User: What surface of the gas vesicle protein does this antibody Fv cover? Here are the sequences.

Target: MGLVTEIVALPVAPFRGIAWVLDKVVRAAEQEYYDPGPVQEALADLERKRQEGHVDEEEFEQREQALLQRLEEIRIYRLSQAGPDGT

Starting Fv: VH: QVQLQESGPGLVAPSQSLSITCTVSGFSLTSYNVNWVRQPPGKGLEWLGMILTGGGTLYNSALKSRLSISKDNSKSQVFLKMNSLHTDDTARYYCARDSGRGFDYWGQGTTVTVSS VL: DIVLTQSPASLSASVGETVTITCRASGNLYYFVAWYQQKQGKSPQLLVYYANKLADGVPSRFSGSGSGTQYSLKINSLQPDDFGSYYCQHDDAPITFGGGTKLEIK

Computed backbone of the complex, before any changes:
């Protein structure tokens, strides 16, 4: 009795559970990928290195520009998520 | 030469609706977001909302129930509608281009006076 | 919703002085900060984006700085043409402006 119920439920439950888990993993990965926090930390670390004399001005500017381009990408994504369909 | 120009009614009665058109040139509405900003006489800037390149919209949360932004890409026009006007809605209304690197071009604004 | 508090609300300074205007946020802005200048009777003009990047055509005596919840606009060697109002902006959702700072030249 319980064995038959478990067998019927297992194929349906694993497929629904796997799809739900994959959706949550994709959403978490997107939130982490478009999180501005790590970029802010990298910018702060780069400023400390400049102040300590560990990077010259040309290297600082190149690294800063890359991080700022990353912020632009994050901003575009976050604005697209905040629209009427995403609010 | 990027230009934005606002066109509005000038004088509007309380409780009526406001409609303003932003006509743009020198860029495509499919490539740049457009924002609406107002400034009451002698006061600061207040962001109203924006329309994204894909047509999605964002609104100032305090005004969201009264605002509607739309566009016609082929006419290079963006539209602002505000319902249920009060005298406090008297302001200069601007549209501004947004490339993701600040609001780099602004129209000269149009003054809307809400008065009986 | 994020609140931006600019200080000072107004200030007077002489030509050649250096001034600093501060923008404090109720939450982390993640460098999504822009600064605008508005001269009397004119539209606002972009000065700085992403906290410290100068917009095209802006003199290098303007500079932006800051991180997290506190950002600043610095004007070195103040010129007569710098008279007007200055606004900080959170340039990401939720988009908002600071209350403004009126700069008067002595």

Advisor: It covers a largely helical surface where exposed leucines lie among charged side chains. The structures, and the effect of every substitution, are computed predictions rather than measurements. Numbering runs sequentially along each chain and follows no antibody scheme.

Target Arg75 forms salt bridges with heavy-chain Asp98 and light-chain Asp91, while light-chain Phe32 rests against it. One helical turn along, target Leu79 meets heavy-chain Met50 and Leu52 and light-chain Ala93. Light-chain tyrosines cover target Pro36, Gln40 and Leu68. This Fv is the first reference, and any candidate that improves on the reference replaces it.

User: What is the verdict on heavy-chain Leu58 to Tyr?

Advisor: Detrimental, by prediction. Leu58, in CDR-H2, lies against the small target residue Ala82. With tyrosine there, the complex has no reliable modelled arrangement, so new contacts cannot be described. The larger ring may be hard to accommodate in that space. Leucine stays.

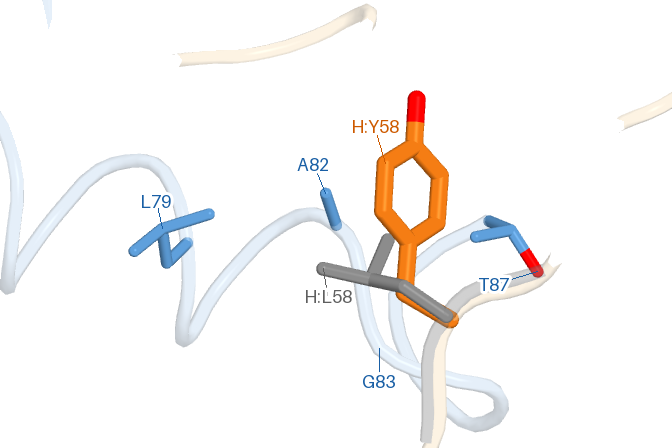
Heavy-chain Leu58 to Tyr is overlaid on the reference pose, with the old side chain gray, the new one orange, and target residues including Leu79 and Ala82 blue. Dashes in these pictures mark polar contacts in a single prediction; only those that persist from model to model count as bonds in the text.

User: Does heavy-chain Leu52 to Ser leave affinity intact?

Advisor: No, predicted affinity drops sharply. This CDR-H2 leucine is part of the hydrophobic cover over target Leu79, and the serine candidate cannot be placed on the target with confidence. A short polar side chain probably leaves Leu79 poorly buried. The reference is unchanged.

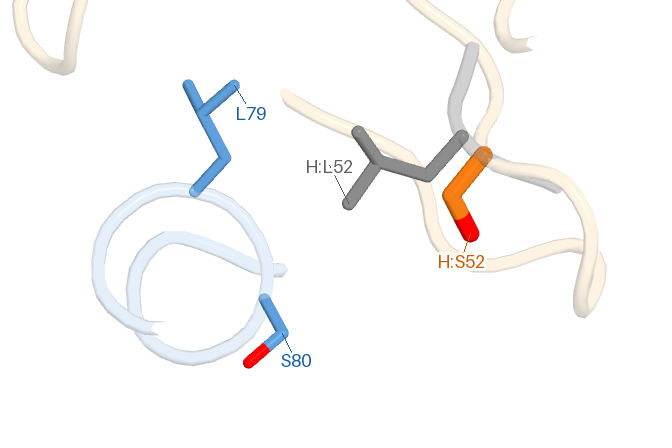
Heavy-chain Leu52 to Ser is shown beside target Leu79 and Ser80.

User: Does heavy-chain Gly56 to Lys push affinity up or down?

Advisor: Up, according to the prediction. Glycine at this CDR-H2 position has no consistent contact, whereas lysine hydrogen bonds to the backbone of target Ser80 and Ala82. The target helix ends here, and the exposed carbonyls at a helix end generally suit a positively charged donor.

Nearby, heavy-chain Leu58 gains contact with target Pro84, heavy-chain Tyr59 forms a backbone hydrogen bond with that proline, and heavy-chain Lys64 meets target Asp85. Light-chain Phe32 loses touch with target Leu71, as does light-chain Asp92 with target Arg75. This candidate becomes the reference.

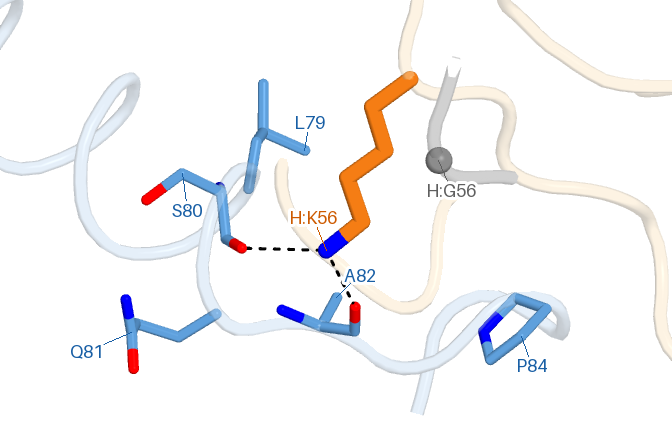
Heavy-chain Gly56 to Lys is shown with target Ser80, Gln81, Ala82 and Pro84.

User: And the verdict on light-chain Ile95 to Asp?

Advisor: Strongly detrimental, as computed. Ile95, in CDR-L3, only grazes target Arg75 and Leu79, yet aspartate leaves no dependable binding pose. Such slight contacts hardly explain the size of the loss. One possibility is that another charge is costly so near the hydrophobic packing around Leu79. Isoleucine is kept.

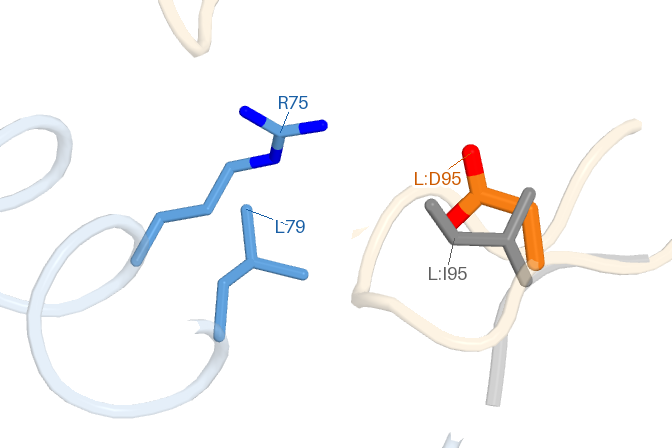
Light-chain Ile95 to Asp is overlaid on the reference pose near target Arg75 and Leu79.

User: Does affinity survive light-chain Phe32 to Glu?

Advisor: No, it is predicted to fall steeply. In the current reference, this CDR-L1 ring lies against target Pro36, Arg75 and Arg78. Glutamate might look a natural partner for the arginines, but the modelled complex becomes uncertain. The likely lesson is that a broad, flat packing surface matters more here than an opposite charge. Phe32 stays.

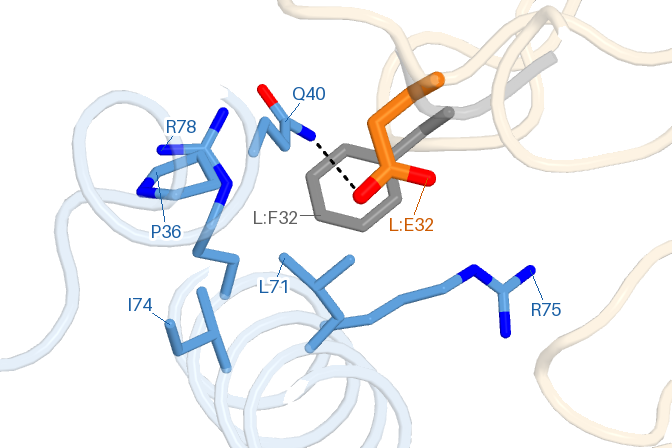
Light-chain Phe32 to Glu is shown among target Pro36, Leu71, Arg75 and Arg78.

User: Which way does heavy-chain Asp98 to Tyr move affinity?

Advisor: Far down, in the prediction. Asp98, in CDR-H3, forms a salt bridge with target Arg75. Tyrosine removes the charge and adds bulk, and no trustworthy pose emerges. Either change could be responsible, since this candidate does not separate them. The reference keeps its aspartate.

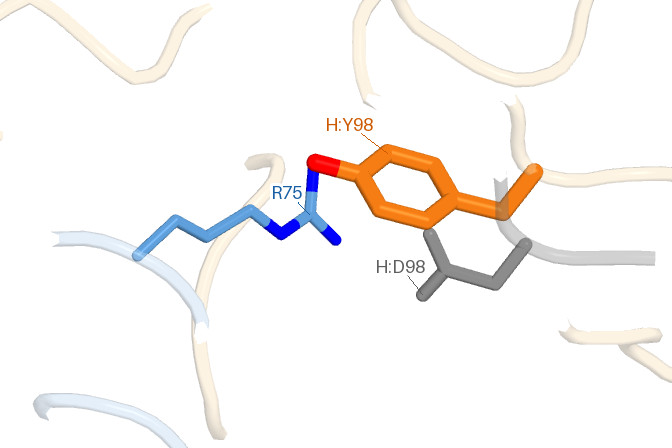
Heavy-chain Asp98 to Tyr is shown next to target Arg75.

User: Your verdict on light-chain Tyr31 to His?

Advisor: Neutral, as modelled. The CDR-L1 tyrosine leans on target Gln40, while histidine contacts target Leu43 instead. Heavy-chain Leu58 also loses its contact with target Pro84. Either ring seems able to find a partner along this helix, and with no advantage to histidine, Tyr31 remains.

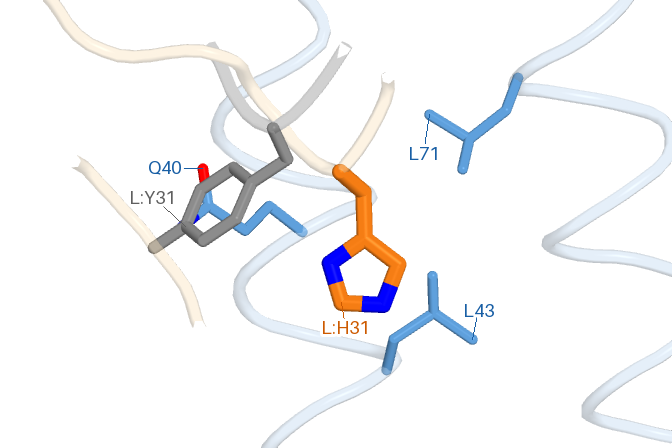
Light-chain Tyr31 to His is shown with target Gln40, Leu43 and Leu71.

User: Does light-chain Asn52 to Arg leave affinity as it is?

Advisor: No, predicted affinity actually rises a great deal. The CDR-L2 asparagine has no stable partner on the target, but arginine forms salt bridges with target Glu47 and Glu64. Its length and positive charge apparently let it reach an acidic patch that asparagine cannot use.

Light-chain Tyr30 also gains contact with target Gly37 and Gln40, and light-chain Tyr31 with target Leu43, while light-chain Tyr50 loses contact with target Leu71. This is the new reference, carrying heavy-chain Lys56 and light-chain Arg52.

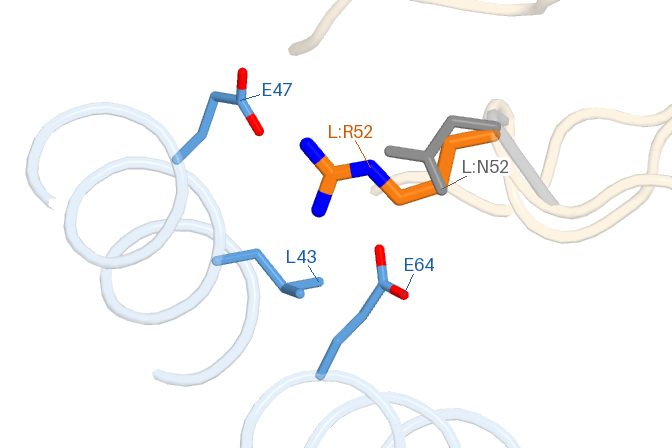
Light-chain Asn52 to Arg is shown near target Leu43, Glu47 and Glu64, with the earlier binder overlaid on the new pose.

User: What is the verdict on heavy-chain Leu58 to Arg, heavy-chain Tyr59 to Asn and light-chain Ile95 to Leu together?

Advisor: The combination is predicted to be detrimental. On the heavy chain, Arg58 still touches target Ala82, but Asn59 lacks the backbone hydrogen bond that tyrosine makes with target Pro84. Heavy-chain Lys56 also loses its packing against target Ser80 and its bond to target Ala82. Light-chain Leu95 merely exchanges a glancing contact with target Arg75 for one with Leu79.

A looser CDR-H2 hold on the helix end is a plausible cause, though no single substitution can be blamed. None is carried forward.

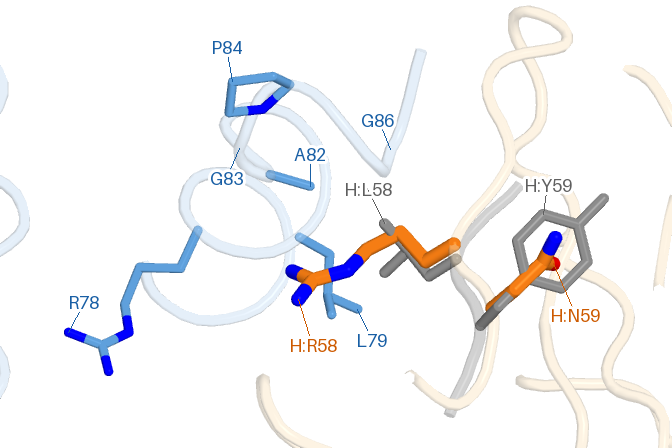
Heavy-chain Leu58 to Arg and Tyr59 to Asn are shown with target Leu79, Ala82 and Pro84.

User: Does light-chain Arg52 to Thr send affinity up or down?

Advisor: Down, by prediction. The salt bridges to target Glu47 and Glu64 disappear, and threonine makes no lasting contact in their place. Like asparagine, it is short and uncharged, which supports the idea that this position benefits from reach and positive charge. Arg52 stays.

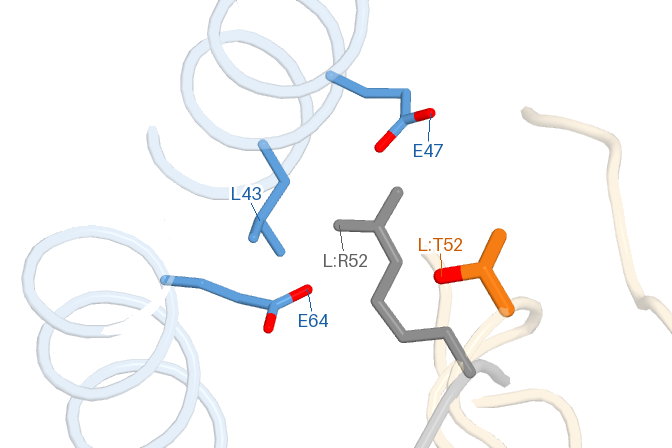
Light-chain Arg52 to Thr is shown facing target Leu43, Glu47 and Glu64.

User: How do you judge light-chain Phe32 to Trp?

Advisor: Neutral, as computed. Phenylalanine now contacts target Leu71 and Arg75. Tryptophan keeps those, extends to target Pro36, Ile74 and Arg78, and hydrogen bonds to the Leu71 backbone. Elsewhere, light-chain Tyr31 meets target Leu71 and light-chain Pro94 meets target Gly86, while heavy-chain Lys56 stops packing against target Ser80.

The site seems to tolerate a larger aromatic ring, but the contacts do not explain why the extra packing brings no gain. The reference keeps Phe32.

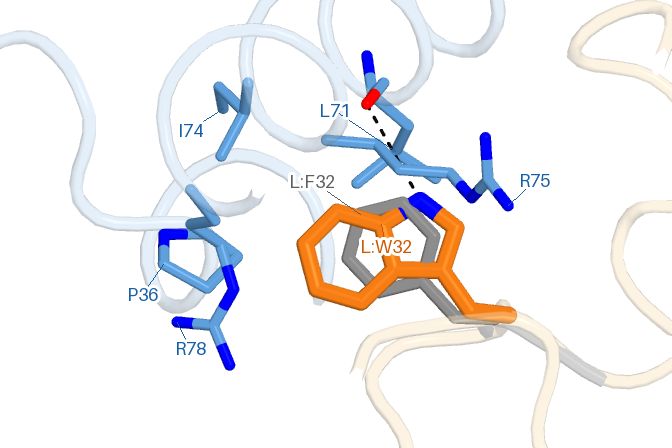
Light-chain Phe32 to Trp is shown among target Pro36, Leu71, Ile74, Arg75 and Arg78.

User: Is affinity intact after heavy-chain Gly100 to Lys, light-chain Arg52 to Asn and light-chain Asp91 to Gly?

Advisor: No, a large drop is predicted. Heavy-chain Lys100, in CDR-H3, rests against target Glu72, which glycine only brushes. Light-chain Asn52 gives up the salt bridges to target Glu47 and Glu64. Light-chain Gly91, in CDR-L3, keeps the backbone hydrogen bond to target Arg75 but loses the salt bridge. Light-chain Asp92 gains contact with Arg75, and light-chain Tyr30 leaves target Gln40.

Losing Arg52 probably contributes, given its effect as a single substitution, but the shares of the other changes are unresolved. The reference stands.

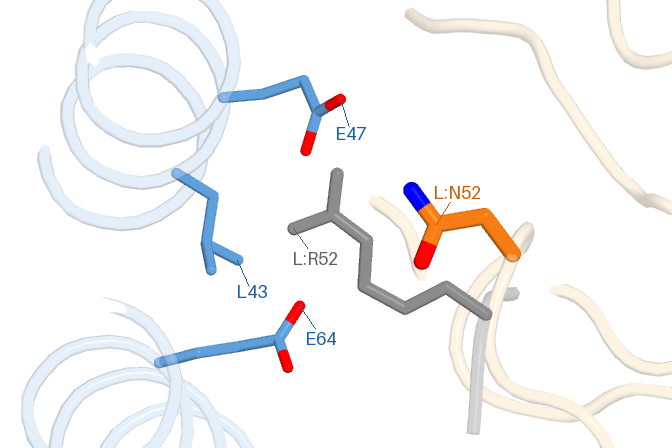
Light-chain Arg52 to Asn is shown with target Leu43, Glu47 and Glu64.

User: In which direction does light-chain Lys53 to Met take affinity?

Advisor: Downward, in the prediction. This CDR-L2 lysine pairs with target Glu64 and lies against target Leu68. Methionine preserves the Leu68 contact but cannot form the salt bridge. Because the side chains are similar in length, the loss points to the charge. Lys53 is retained.

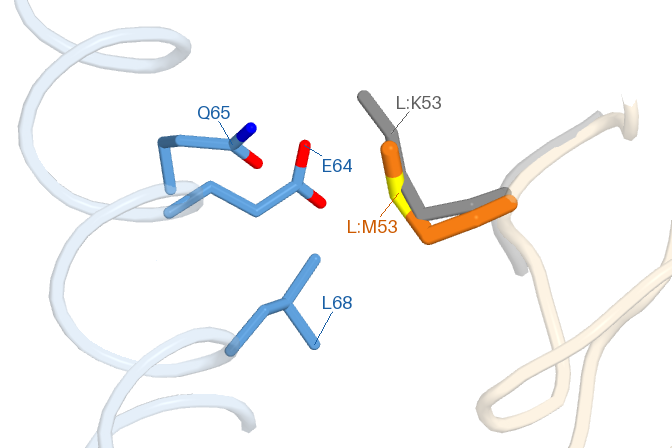
Light-chain Lys53 to Met is shown beside target Glu64, Gln65 and Leu68.

User: What is the verdict on heavy-chain Gly100 to Ser, light-chain Phe32 to Tyr and light-chain Asp91 to Gly?

Advisor: Beneficial, as predicted. Heavy-chain Ser100 turns a marginal contact with target Glu72 into closer packing. Light-chain Tyr32 keeps the ring against target Leu71 and Arg75 and adds a hydrogen bond to the Leu71 backbone. Light-chain Gly91 again loses the salt bridge to Arg75 while retaining the backbone bond. Light-chain Tyr50 now touches Leu71 too, and hydrogen bonds to the side chain and backbone of Glu72.

A closer fit around Leu71 and Glu72 may outweigh the lost salt bridge, but the credit belongs to the set. All three substitutions enter the reference.

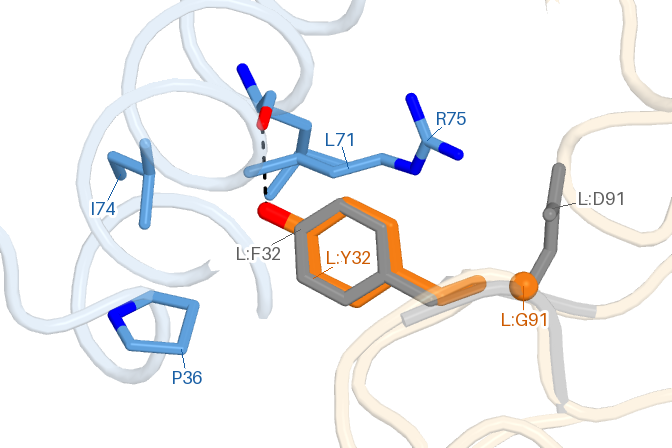
Light-chain Phe32 to Tyr and Asp91 to Gly are shown with target Pro36, Leu71, Ile74 and Arg75.

User: Does affinity hold with heavy-chain Lys56 to Gly, light-chain Arg52 to Asn and light-chain Gly91 to Leu?

Advisor: No, modelled affinity falls a long way. Heavy-chain Gly56 loses the hydrogen bonds to target Ser80 and Ala82. Heavy-chain Leu58 and Tyr59 also let go of target Pro84, and heavy-chain Ser61 of target Asp85. Light-chain Asn52 scarcely reaches target Glu64, the arginine's salt-bridge partner in this reference. Light-chain Leu91 retains the backbone bond to target Arg75.

Heavy-chain Arg101 gains a salt bridge with target Glu72, and light-chain Tyr32 touches target Pro36, but these do not compensate. Undoing two individually favorable substitutions is the likely cause, while the leucine's own effect is unknown. The reference is unchanged.

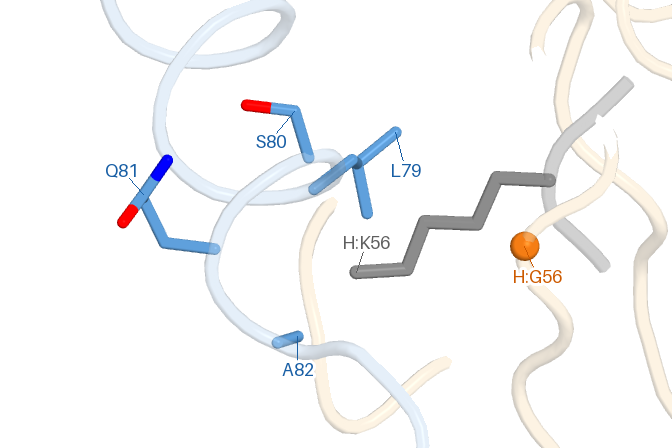
Heavy-chain Lys56 to Gly is shown near target Leu79, Ser80, Gln81 and Ala82.

User: Which design comes out best overall?

Advisor: The current reference, with heavy-chain Gly56 to Lys and Gly100 to Ser, and light-chain Phe32 to Tyr, Asn52 to Arg and Asp91 to Gly. It is predicted to bind far better than the starting Fv, and its interface is modelled with confidence.

Its sequence: VH: QVQLQESGPGLVAPSQSLSITCTVSGFSLTSYNVNWVRQPPGKGLEWLGMILTGGKTLYNSALKSRLSISKDNSKSQVFLKMNSLHTDDTARYYCARDSSRGFDYWGQGTTVTVSS VL: DIVLTQSPASLSASVGETVTITCRASGNLYYYVAWYQQKQGKSPQLLVYYARKLADGVPSRFSGSGSGTQYSLKINSLQPDDFGSYYCQHGDAPITFGGGTKLEIK

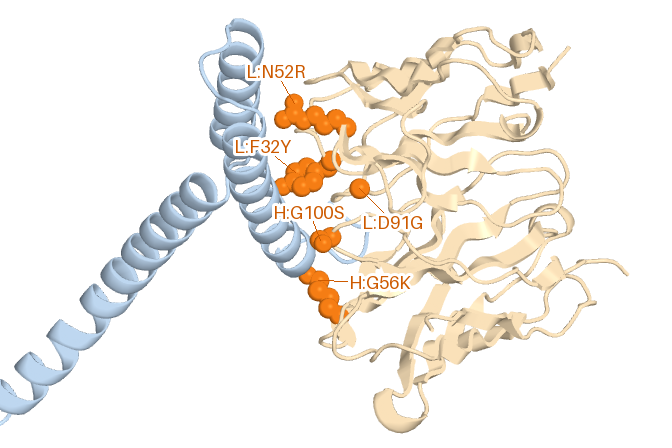
The whole final complex is shown with the target pale blue, the binder pale orange, and the side chains that differ from the start as orange spheres.

User: So what does this target want from a binder?

Advisor: At the center, the predictions favor an acidic heavy-chain Asp98 against target Arg75, hydrophobic heavy-chain Leu52 against target Leu79, and an aromatic ring at light-chain position 32 over target Leu71 and Arg75. At the edges they favor long, positive side chains: light-chain Arg52 and Lys53 at the acidic patch around target Glu64, and heavy-chain Lys56 at the backbone of target Ser80 and Ala82. Heavy-chain Ser100 with light-chain Tyr32 and Gly91 is favored as a group, so the salt bridge from position 91 is dispensable in that setting.

The predictions argue against acidic side chains at light-chain positions 32 and 95, despite the nearby arginines, and against removing the positive charges at the edges. On the heavy chain, they also disfavor serine at position 52 and tyrosine at position 58 or 98.